Designing a nanobody against a helix-turn-helix transcriptional regulator

This site on a helix-turn-helix transcriptional regulator poses a problem of mixed chemistry. Its helices and loops set nonpolar side chains among acidic and basic ones, so a binder has to cover greasy surface while coping with the charges beside it. All the structures and outcomes here are model predictions, and none has been tested by experiment.

The target: MKNPIPERLKQARKKAKLSQKSLGESIGMDASSASPRMNQYEKGKHAPDVQTLKLIADELGVPLNYFFCEDESSAELACMIYEMTESERRNLLQH

The starting nanobody: QVQLVETGGGLVQAGGSLRLSCVASGGAFDDYNMGWFRQAPGKERDFVAGISKSGKNTYYQDSVKGRFTISRDNAKNTVYLQMNSLKPEDTAVYYCKATRLLFDVSDGSYRVWGRGTLVTVSS

Predicted complex (target, then binder):
Amino acid sequence: MKNPIPERLKQARKKAKLSQKSLGESIGMDASSASPRMNQYEKGKHAPDVQTLKLIADELGVPLNYFFCEDESSAELACMIYEMTESERRNLLQH
Amino acid sequence: QVQLVETGGGLVQAGGSLRLSCVASGGAFDDYNMGWFRQAPGKERDFVAGISKSGKNTYYQDSVKGRFTISRDNAKNTVYLQMNSLKPEDTAVYYCKATRLLFDVSDGSYRVWGRGTLVTVSS
């Protein structure tokens, strides 16, 4: 199994049109360390802890489980479900 | 589910300013990234500006950069569009949008829209 976090992070960040520096600063990193720390996450050299990953998810507007989706269709479904209302999600579970 | 109501539209002379407001109700406003779109007669709805749910990231269409400013006040469940140096080509119905997915703020599939507010810029 491959670690999907680096690829998912890079994809979501680029779709949101954010630089590594900009995203890192948005979640509270110092300006001097934001870009290199985010780059290490995207290269898979350093794994973010869950708390940091939650901050990243919140800033990018993706569900936390998005980062753990091994294939593109699962990642797409995670985002679709996240955008649904609670009522819509409950309806899927019932039917 | 969030409901959106836009206000602040009106008639203004070229070079003038307007501030649009979009008030959200019925949902957790701080979970939503917010955007402004506009639709001129006979044209498609076009992206104007967007702001992340944290307020830390803003996005602008090239034609409005430097003239328009998007902001949000989460305490009032409101997103604003300050429009300066208005031109006749800015004439359109302006719509507010809410989405939980930041990368959909300029685009999207599932989204909540307001009813729109008309801005007319006279020459």

Residues are numbered sequentially along each chain, not by an antibody scheme. At the start, the binder's CDR2 loop lies against target Ala16, Leu18, Ser26, Asp58 and Glu59. Its CDR3 loop runs from target Lys15 and Ala16 past Leu60 and Val62 to the helix bearing Cys79, Tyr82 and Glu83. Each variant carries one or two replacements in the binder and is compared with the parent, the best design up to that point.

1. The claim is that Asn57 to Tyr, in CDR2, makes a better binder than the parent. Do the predictions agree? They disagree: it is expected to bind worse. Asn57 touches target Leu18 and hydrogen bonds to target Ser26 and Glu59. With Tyr, no reliable binding arrangement emerges, so the new contacts are unknown. The ring may be too bulky for this space.

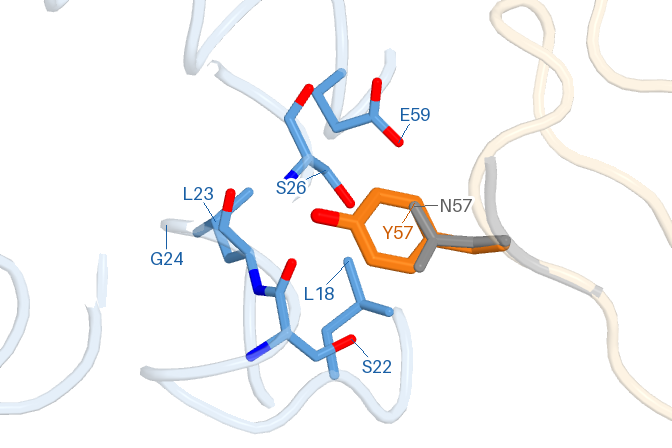
Asn57 to Tyr, overlaid on the parent's pose near target Leu18, Ser26 and Glu59, with the old side chain gray, the new one orange and target residues blue. These views use one predicted model apiece and draw its polar contacts as dashes; the text follows the consensus of the predictions, so the two can differ.

2. What does Leu101 to Trp, in CDR3, do to binding strength? Predicted strength decreases. Leu101 rests against target Cys79, Tyr82 and Glu83, whereas the Trp variant cannot be placed with confidence. Possibly the helix face leaves too little room for an indole.

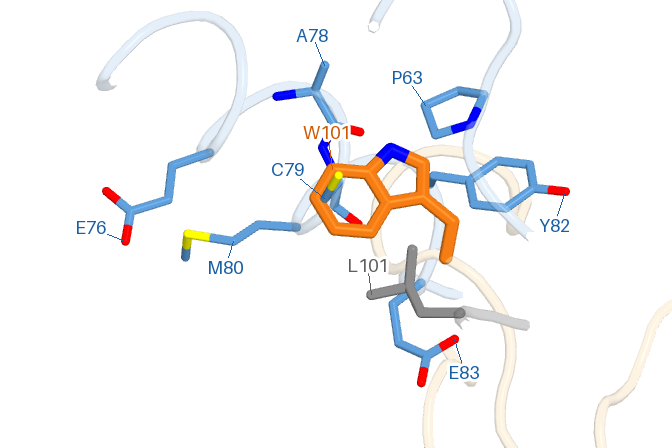
Leu101 to Trp, overlaid on the parent's pose near target Cys79, Tyr82 and Glu83.

3. Is there any binding benefit from Tyr59 to Ile, in CDR2? Neither benefit nor harm is predicted, so the parent stays. Tyr59 hydrogen bonds to the backbone of target Ala16 and touches Ala16 and Leu18. Ile loses that bond and meets target Ala16 and Lys17. Elsewhere, binder Ser52 gains a hydrogen bond to target Glu59, while binder Leu102 leaves target Ala16 and gains a backbone bond to Gly61. These changes may roughly cancel.

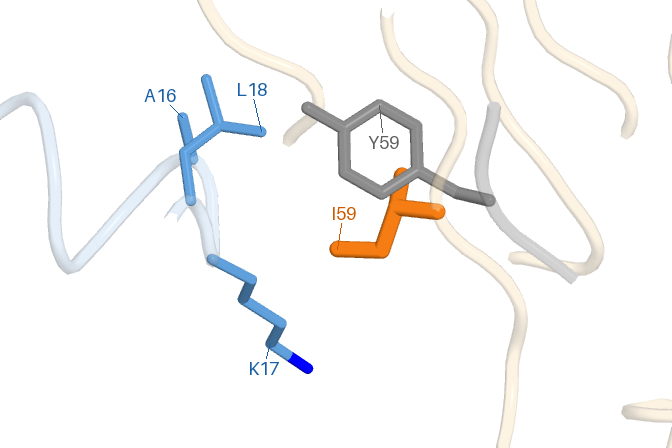
Tyr59 to Ile, with target Ala16, Lys17 and Leu18.

4. Suppose someone claims that Tyr59 to His beats the parent. Would you agree? The predictions do not; they have it binding worse. No dependable pose takes the place of the Tyr contacts with target Ala16 and Leu18. Since Ile is tolerated, the shorter, more polar His may offer neither the reach of Tyr nor enough nonpolar surface.

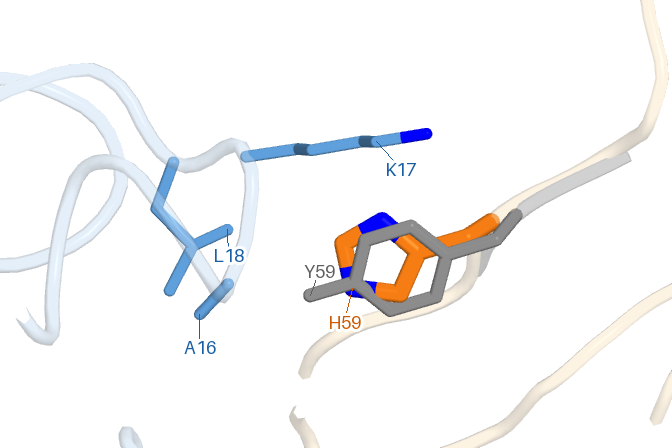
Tyr59 to His, with target Ala16, Lys17 and Leu18.

5. How do Lys53 to His, in CDR2, and Leu101 to Tyr together affect binding strength? It is predicted to fall. In the parent, Lys53 lies against target Asp58 and Leu101 against the Cys79 helix; the variant's placement is uncertain. Losing a positive charge beside an acid could hurt, as could another large ring at 101, but the two cannot be separated.

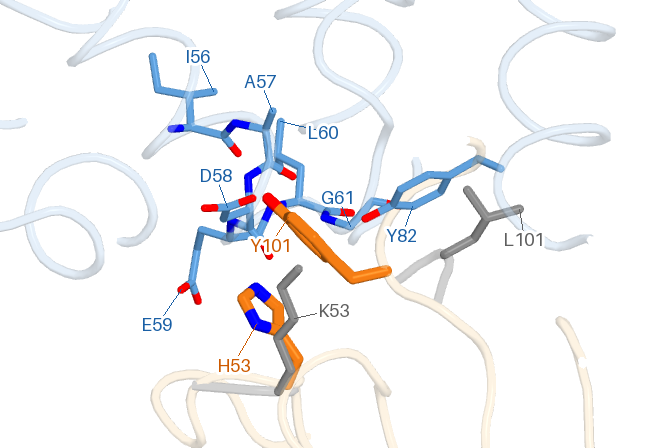
Lys53 to His and Leu101 to Tyr, overlaid on the parent's pose near target Asp58, Glu59 and Tyr82.

6. Does binding gain anything from Phe103 to Trp, in CDR3? Yes, a large benefit is predicted, and this variant becomes the parent. Phe103 touches target Lys15, Ala16 and Val62. Trp keeps these and also reaches target Ala12, Tyr66 and Cys79, which suggests that it fills a largely nonpolar hollow more completely. Meanwhile binder Arg100 moves away from the like charge of target Arg89, and binder Leu101 loses touch with target Tyr82.

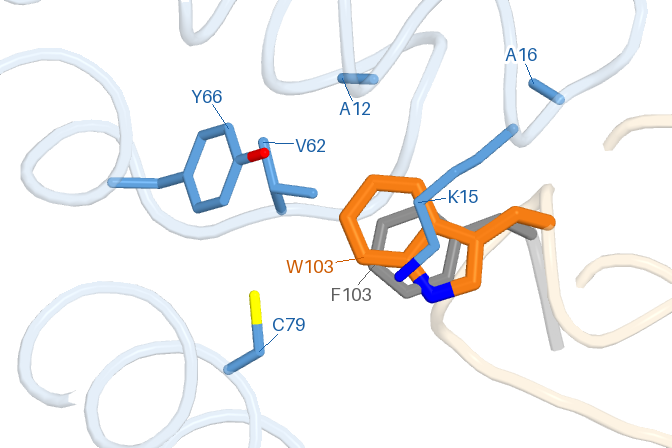
Phe103 to Trp, with target Ala12, Lys15, Ala16, Val62, Tyr66 and Cys79.

7. Is it fair to claim that Asn57 to Ile with Ser106 to Leu, in CDR3, improves on the parent? Yes, the pair is predicted to bind better, and both are carried forward. Ile57 gives up the hydrogen bonds of Asn but fits against target Leu18, Ser26 and Glu59. Leu106 settles against target Lys17, which Ser only grazes. Added nonpolar contact, including with the carbon stem of that lysine, is a plausible cause, though neither replacement can be credited alone.

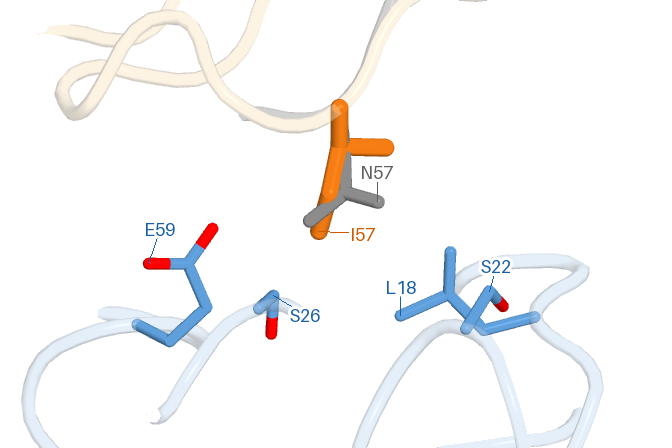
Asn57 to Ile, with target Leu18, Ser22, Ser26 and Glu59.

8. What is the impact of Lys56 to His with Ile57 to Val, both in CDR2? Computed binding strength decreases. His56 keeps the contact of Lys with target Ser26 and adds a hydrogen bond to its backbone. The shorter Val57 holds on to target Leu18 but no longer reaches Ser26 or Glu59. That lost coverage may outweigh the new bond, although His could also be responsible.

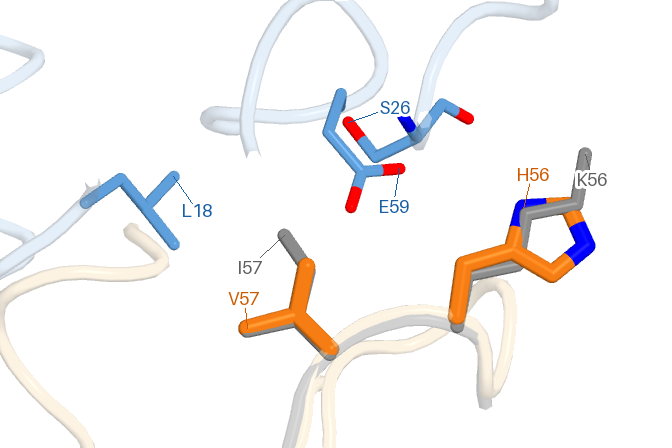
Lys56 to His and Ile57 to Val, with target Leu18, Ser26 and Glu59.

9. Is anything gained by Ser52 to Thr, in CDR2? No, it is predicted to be a serious liability. In this parent, Ser52 hydrogen bonds to target Glu59. Thr hardly meets that residue, while binder Leu106 picks up contact with target Ala16. The added methyl may disturb a tight fit, since one lost bond is a thin explanation for so large a drop.

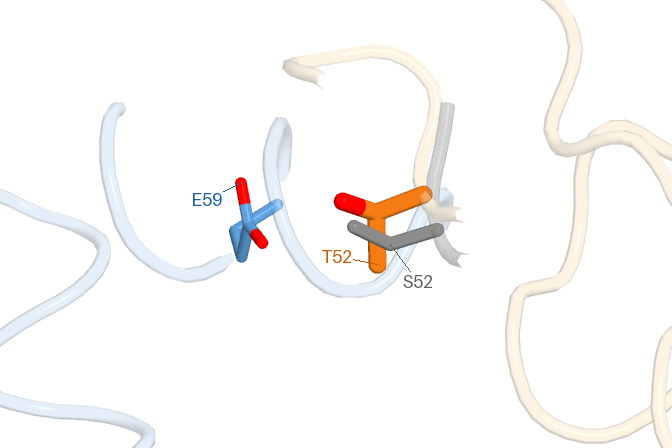
Ser52 to Thr, with target Glu59.

10. The claim is that Ile57 to Leu outdoes the parent. Agree or disagree? Disagree: predicted binding is about equal, and Ile stays. Leu keeps the contacts with target Leu18, Ser26 and Glu59 and adds Ser22. This patch seems to accept either shape of a medium-sized aliphatic side chain.

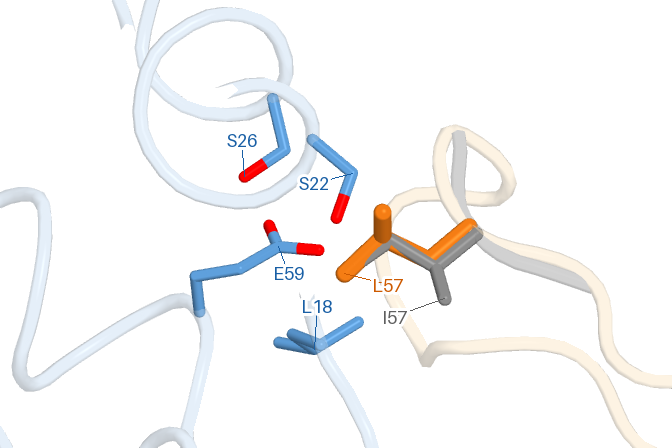
Ile57 to Leu, with target Leu18, Ser22, Ser26 and Glu59.

11. How does binding strength respond to Leu102 to Phe, in CDR3? It is predicted to drop sharply. Like Leu, Phe touches target Ala16 and Leu60 and pairs its backbone with that of Leu60. It even adds a backbone bond to target Gly61, while binder Tyr59 gains contact with target Lys17 and binder Arg100 with Tyr82 and Glu83. However, binder Trp103 loses target Ala16, and binder Ser52 loses its bond to Glu59. The ring may displace its neighbours, though the contacts alone do not account for the size of the loss.

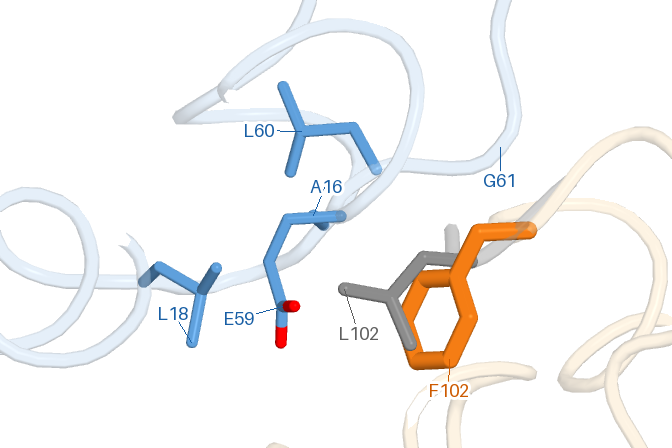
Leu102 to Phe, with target Ala16, Leu18, Glu59, Leu60 and Gly61.

12. Is there any benefit from Phe29 to Leu, in CDR1, with Leu101 to Val? Yes, a benefit is predicted, and both pass into the new parent. Neither residue at 29 makes lasting contact with the target. Val101 gives up the contacts of Leu with target Val62, Cys79 and Glu83, but its backbone hydrogen bonds to Glu83. Binder Arg100 gains bonds to target Tyr82 and Glu83, while binder Ser52 loses its bond to Glu59 and binder Tyr59 leaves Leu18. A smaller residue at 101 may let the loop sit closer, but an indirect effect from 29 cannot be excluded.

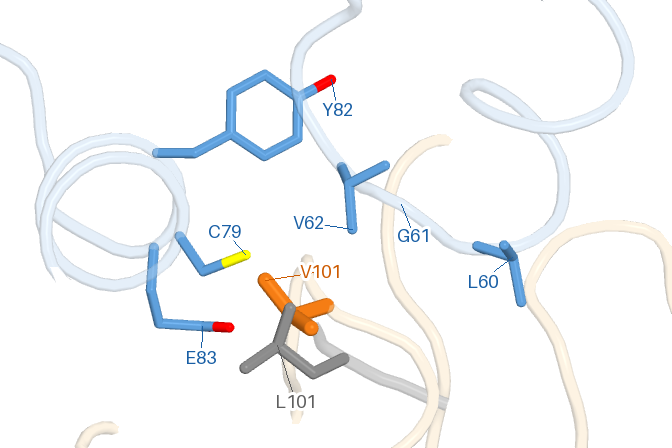
Leu101 to Val, with target Val62, Cys79, Tyr82 and Glu83.

13. Would you accept the claim that Thr99 to Arg with Arg111 to Pro, both in CDR3, makes a better binder? The predictions reject it: binding is far worse, and the pose changes. Thr99 only brushes target Glu83; Arg99 touches target Tyr82 and bonds to its backbone, but comes near the positive Arg89. Pro111 lies against target Glu83, Met84 and Thr85, without the salt bridges of Arg111 to Glu83 and Glu88 or its bond to the Glu83 backbone. Repulsion, lost charge pairing and a stiffer loop could each contribute.

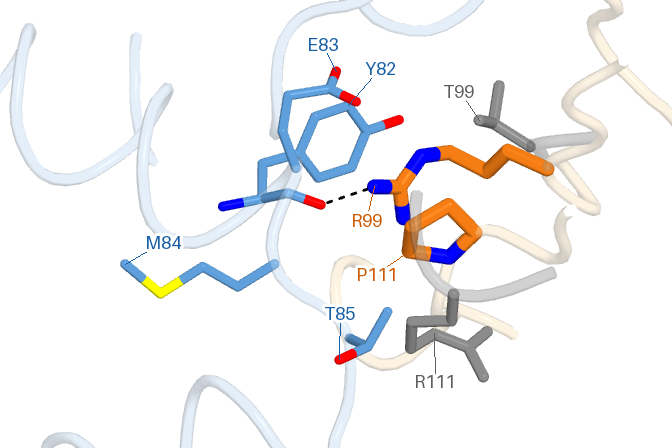
Thr99 to Arg and Arg111 to Pro, with the parent overlaid on the variant's pose near target Tyr82, Glu83, Met84 and Thr85.

14. What effect does Asn33 to His, in CDR1, have on binding strength? A large decrease is predicted. Asn33 has no persistent target contact, and His only skims target Glu59, Leu60 and Gly61. Yet binder Arg100 loses its hydrogen bonds and contact with target Tyr82. The larger side chain may be nudging CDR3 out of place.

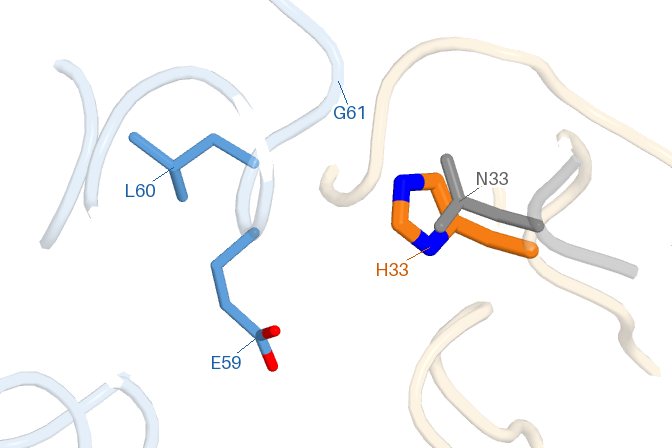
Asn33 to His, with target Glu59, Leu60 and Gly61.

15. Does Ile57 to Asp bring any benefit? None; it is a major liability in the predictions. Asp still touches target Leu18 and gains a hydrogen bond to Ser26, but it puts a negative charge beside target Glu59, where Ile makes a neutral contact. Binder Arg111 also loses some contact with target Glu83. Repulsion is the likely cause, since the similarly sized but uncharged Asn bonds to Glu59 in the starting design.

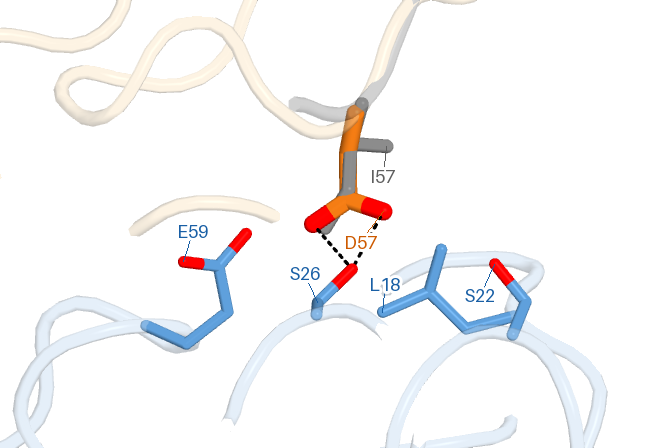
Ile57 to Asp, with target Leu18, Ser22, Ser26 and Glu59.

16. The claim is that Asp104 to Tyr, in CDR3, betters the parent. Does it hold? It does: binding is predicted to improve, and the variant becomes the parent. Asp104 sits near the like charge of target Glu83, whereas Tyr lies against Glu83 and Cys79. Binder Val101 also gains contact with target Cys79, though binder Arg111 loses some with Glu83. The gain probably comes from both removing repulsion and covering more of the helix.

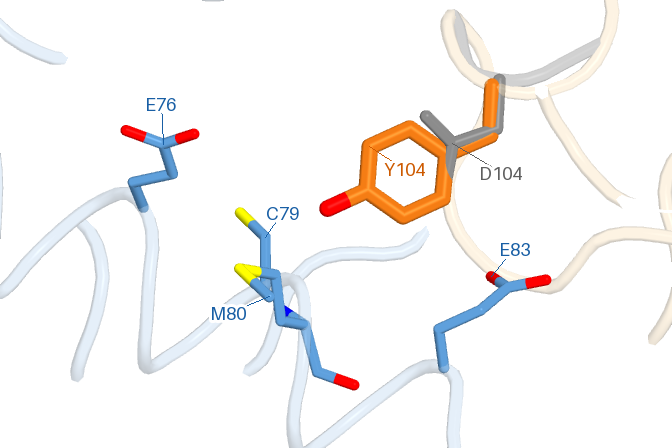
Asp104 to Tyr, with target Glu76, Cys79, Met80 and Glu83.

17. What happens to binding strength with Tyr59 to Asn and Leu102 to Phe? It is predicted to fall steeply. Asn59 lacks the bond of Tyr to the backbone of target Ala16 and makes only glancing contact with Ala16 and Lys17. Phe102 keeps the contacts of Leu, but binder Trp103 again loses target Ala16, which binder Leu106 now touches. Phe alone is costly in variant 11, so the share due to Asn is unclear.

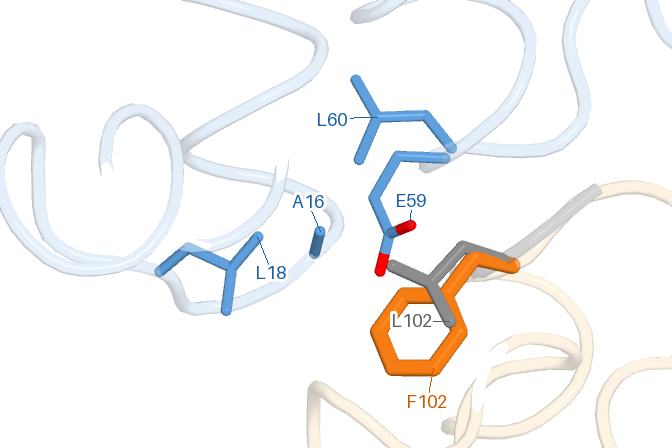
Leu102 to Phe, with target Ala16, Leu18, Glu59 and Leu60.

18. Is there a binding benefit from Ala98 to Thr with Leu102 to Asp, both in CDR3? No, the pair is predicted to do great harm. In the parent, Ala98 scarcely reaches target Glu83, while Leu102 nestles against target Ala16 and Leu60. The variant yields no trustworthy pose. Placing a charge on that nonpolar patch is a likely cost, though Thr98 may contribute.

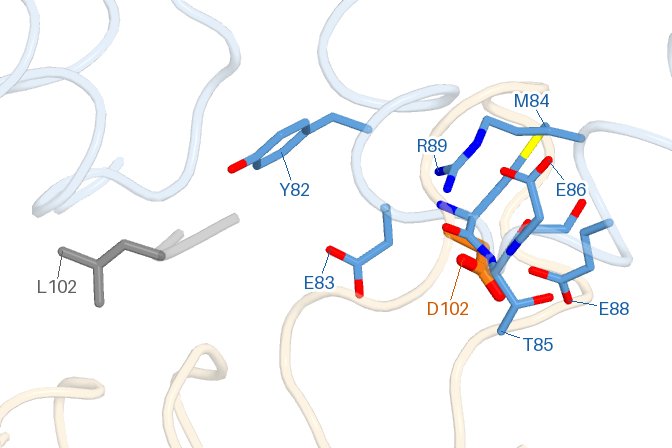
Leu102 to Asp, overlaid on the parent's pose, with target Tyr82, Glu83, Glu88 and Arg89.

The best design overall is variant 16, which has a confidently modelled interface and is predicted to bind far better than the start. It carries Phe29 to Leu, Asn57 to Ile, Leu101 to Val, Phe103 to Trp, Asp104 to Tyr and Ser106 to Leu.

Its sequence: QVQLVETGGGLVQAGGSLRLSCVASGGALDDYNMGWFRQAPGKERDFVAGISKSGKITYYQDSVKGRFTISRDNAKNTVYLQMNSLKPEDTAVYYCKATRVLWYVLDGSYRVWGRGTLVTVSS

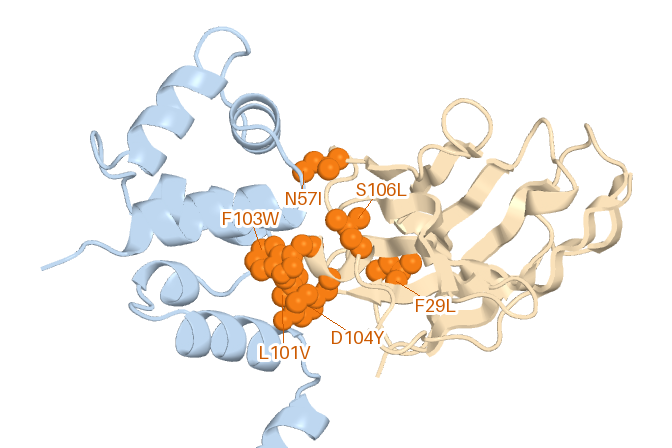
The whole final complex, with the target pale blue, the binder pale orange and the side chains that differ from the start as orange spheres.

What does this target want from a binder? The predictions favor a CDR3 with Trp103 in the hollow formed by target Ala12, Lys15, Ala16, Val62 and Cys79. Beside it, they favor Leu102 against target Ala16 and Leu60, and Tyr104 over target Cys79 and Glu83. Binder Arg100, the Val101 backbone and Tyr110 supply hydrogen bonds around target Tyr82 and Glu83, while Leu106 covers target Lys17. Val101 and Leu106 are each supported only as part of a pair.

In CDR2, the predictions favor Ile or Leu at 57, against target Leu18, Ser26 and Glu59, and Tyr or Ile at 59, beside target Ala16. Binder Lys53, Ser54 and Lys56 provide hydrogen bonds to target Asp58, Glu59 and Ser26, respectively.

They disfavor acidic side chains next to target Glu59 or Glu83, large rings at binder positions 57, 101 and 102, His at 59, and even the modest enlargement of Ser52 to Thr or Asn33 to His. Extra bulk appears to pay only where the target has room for it.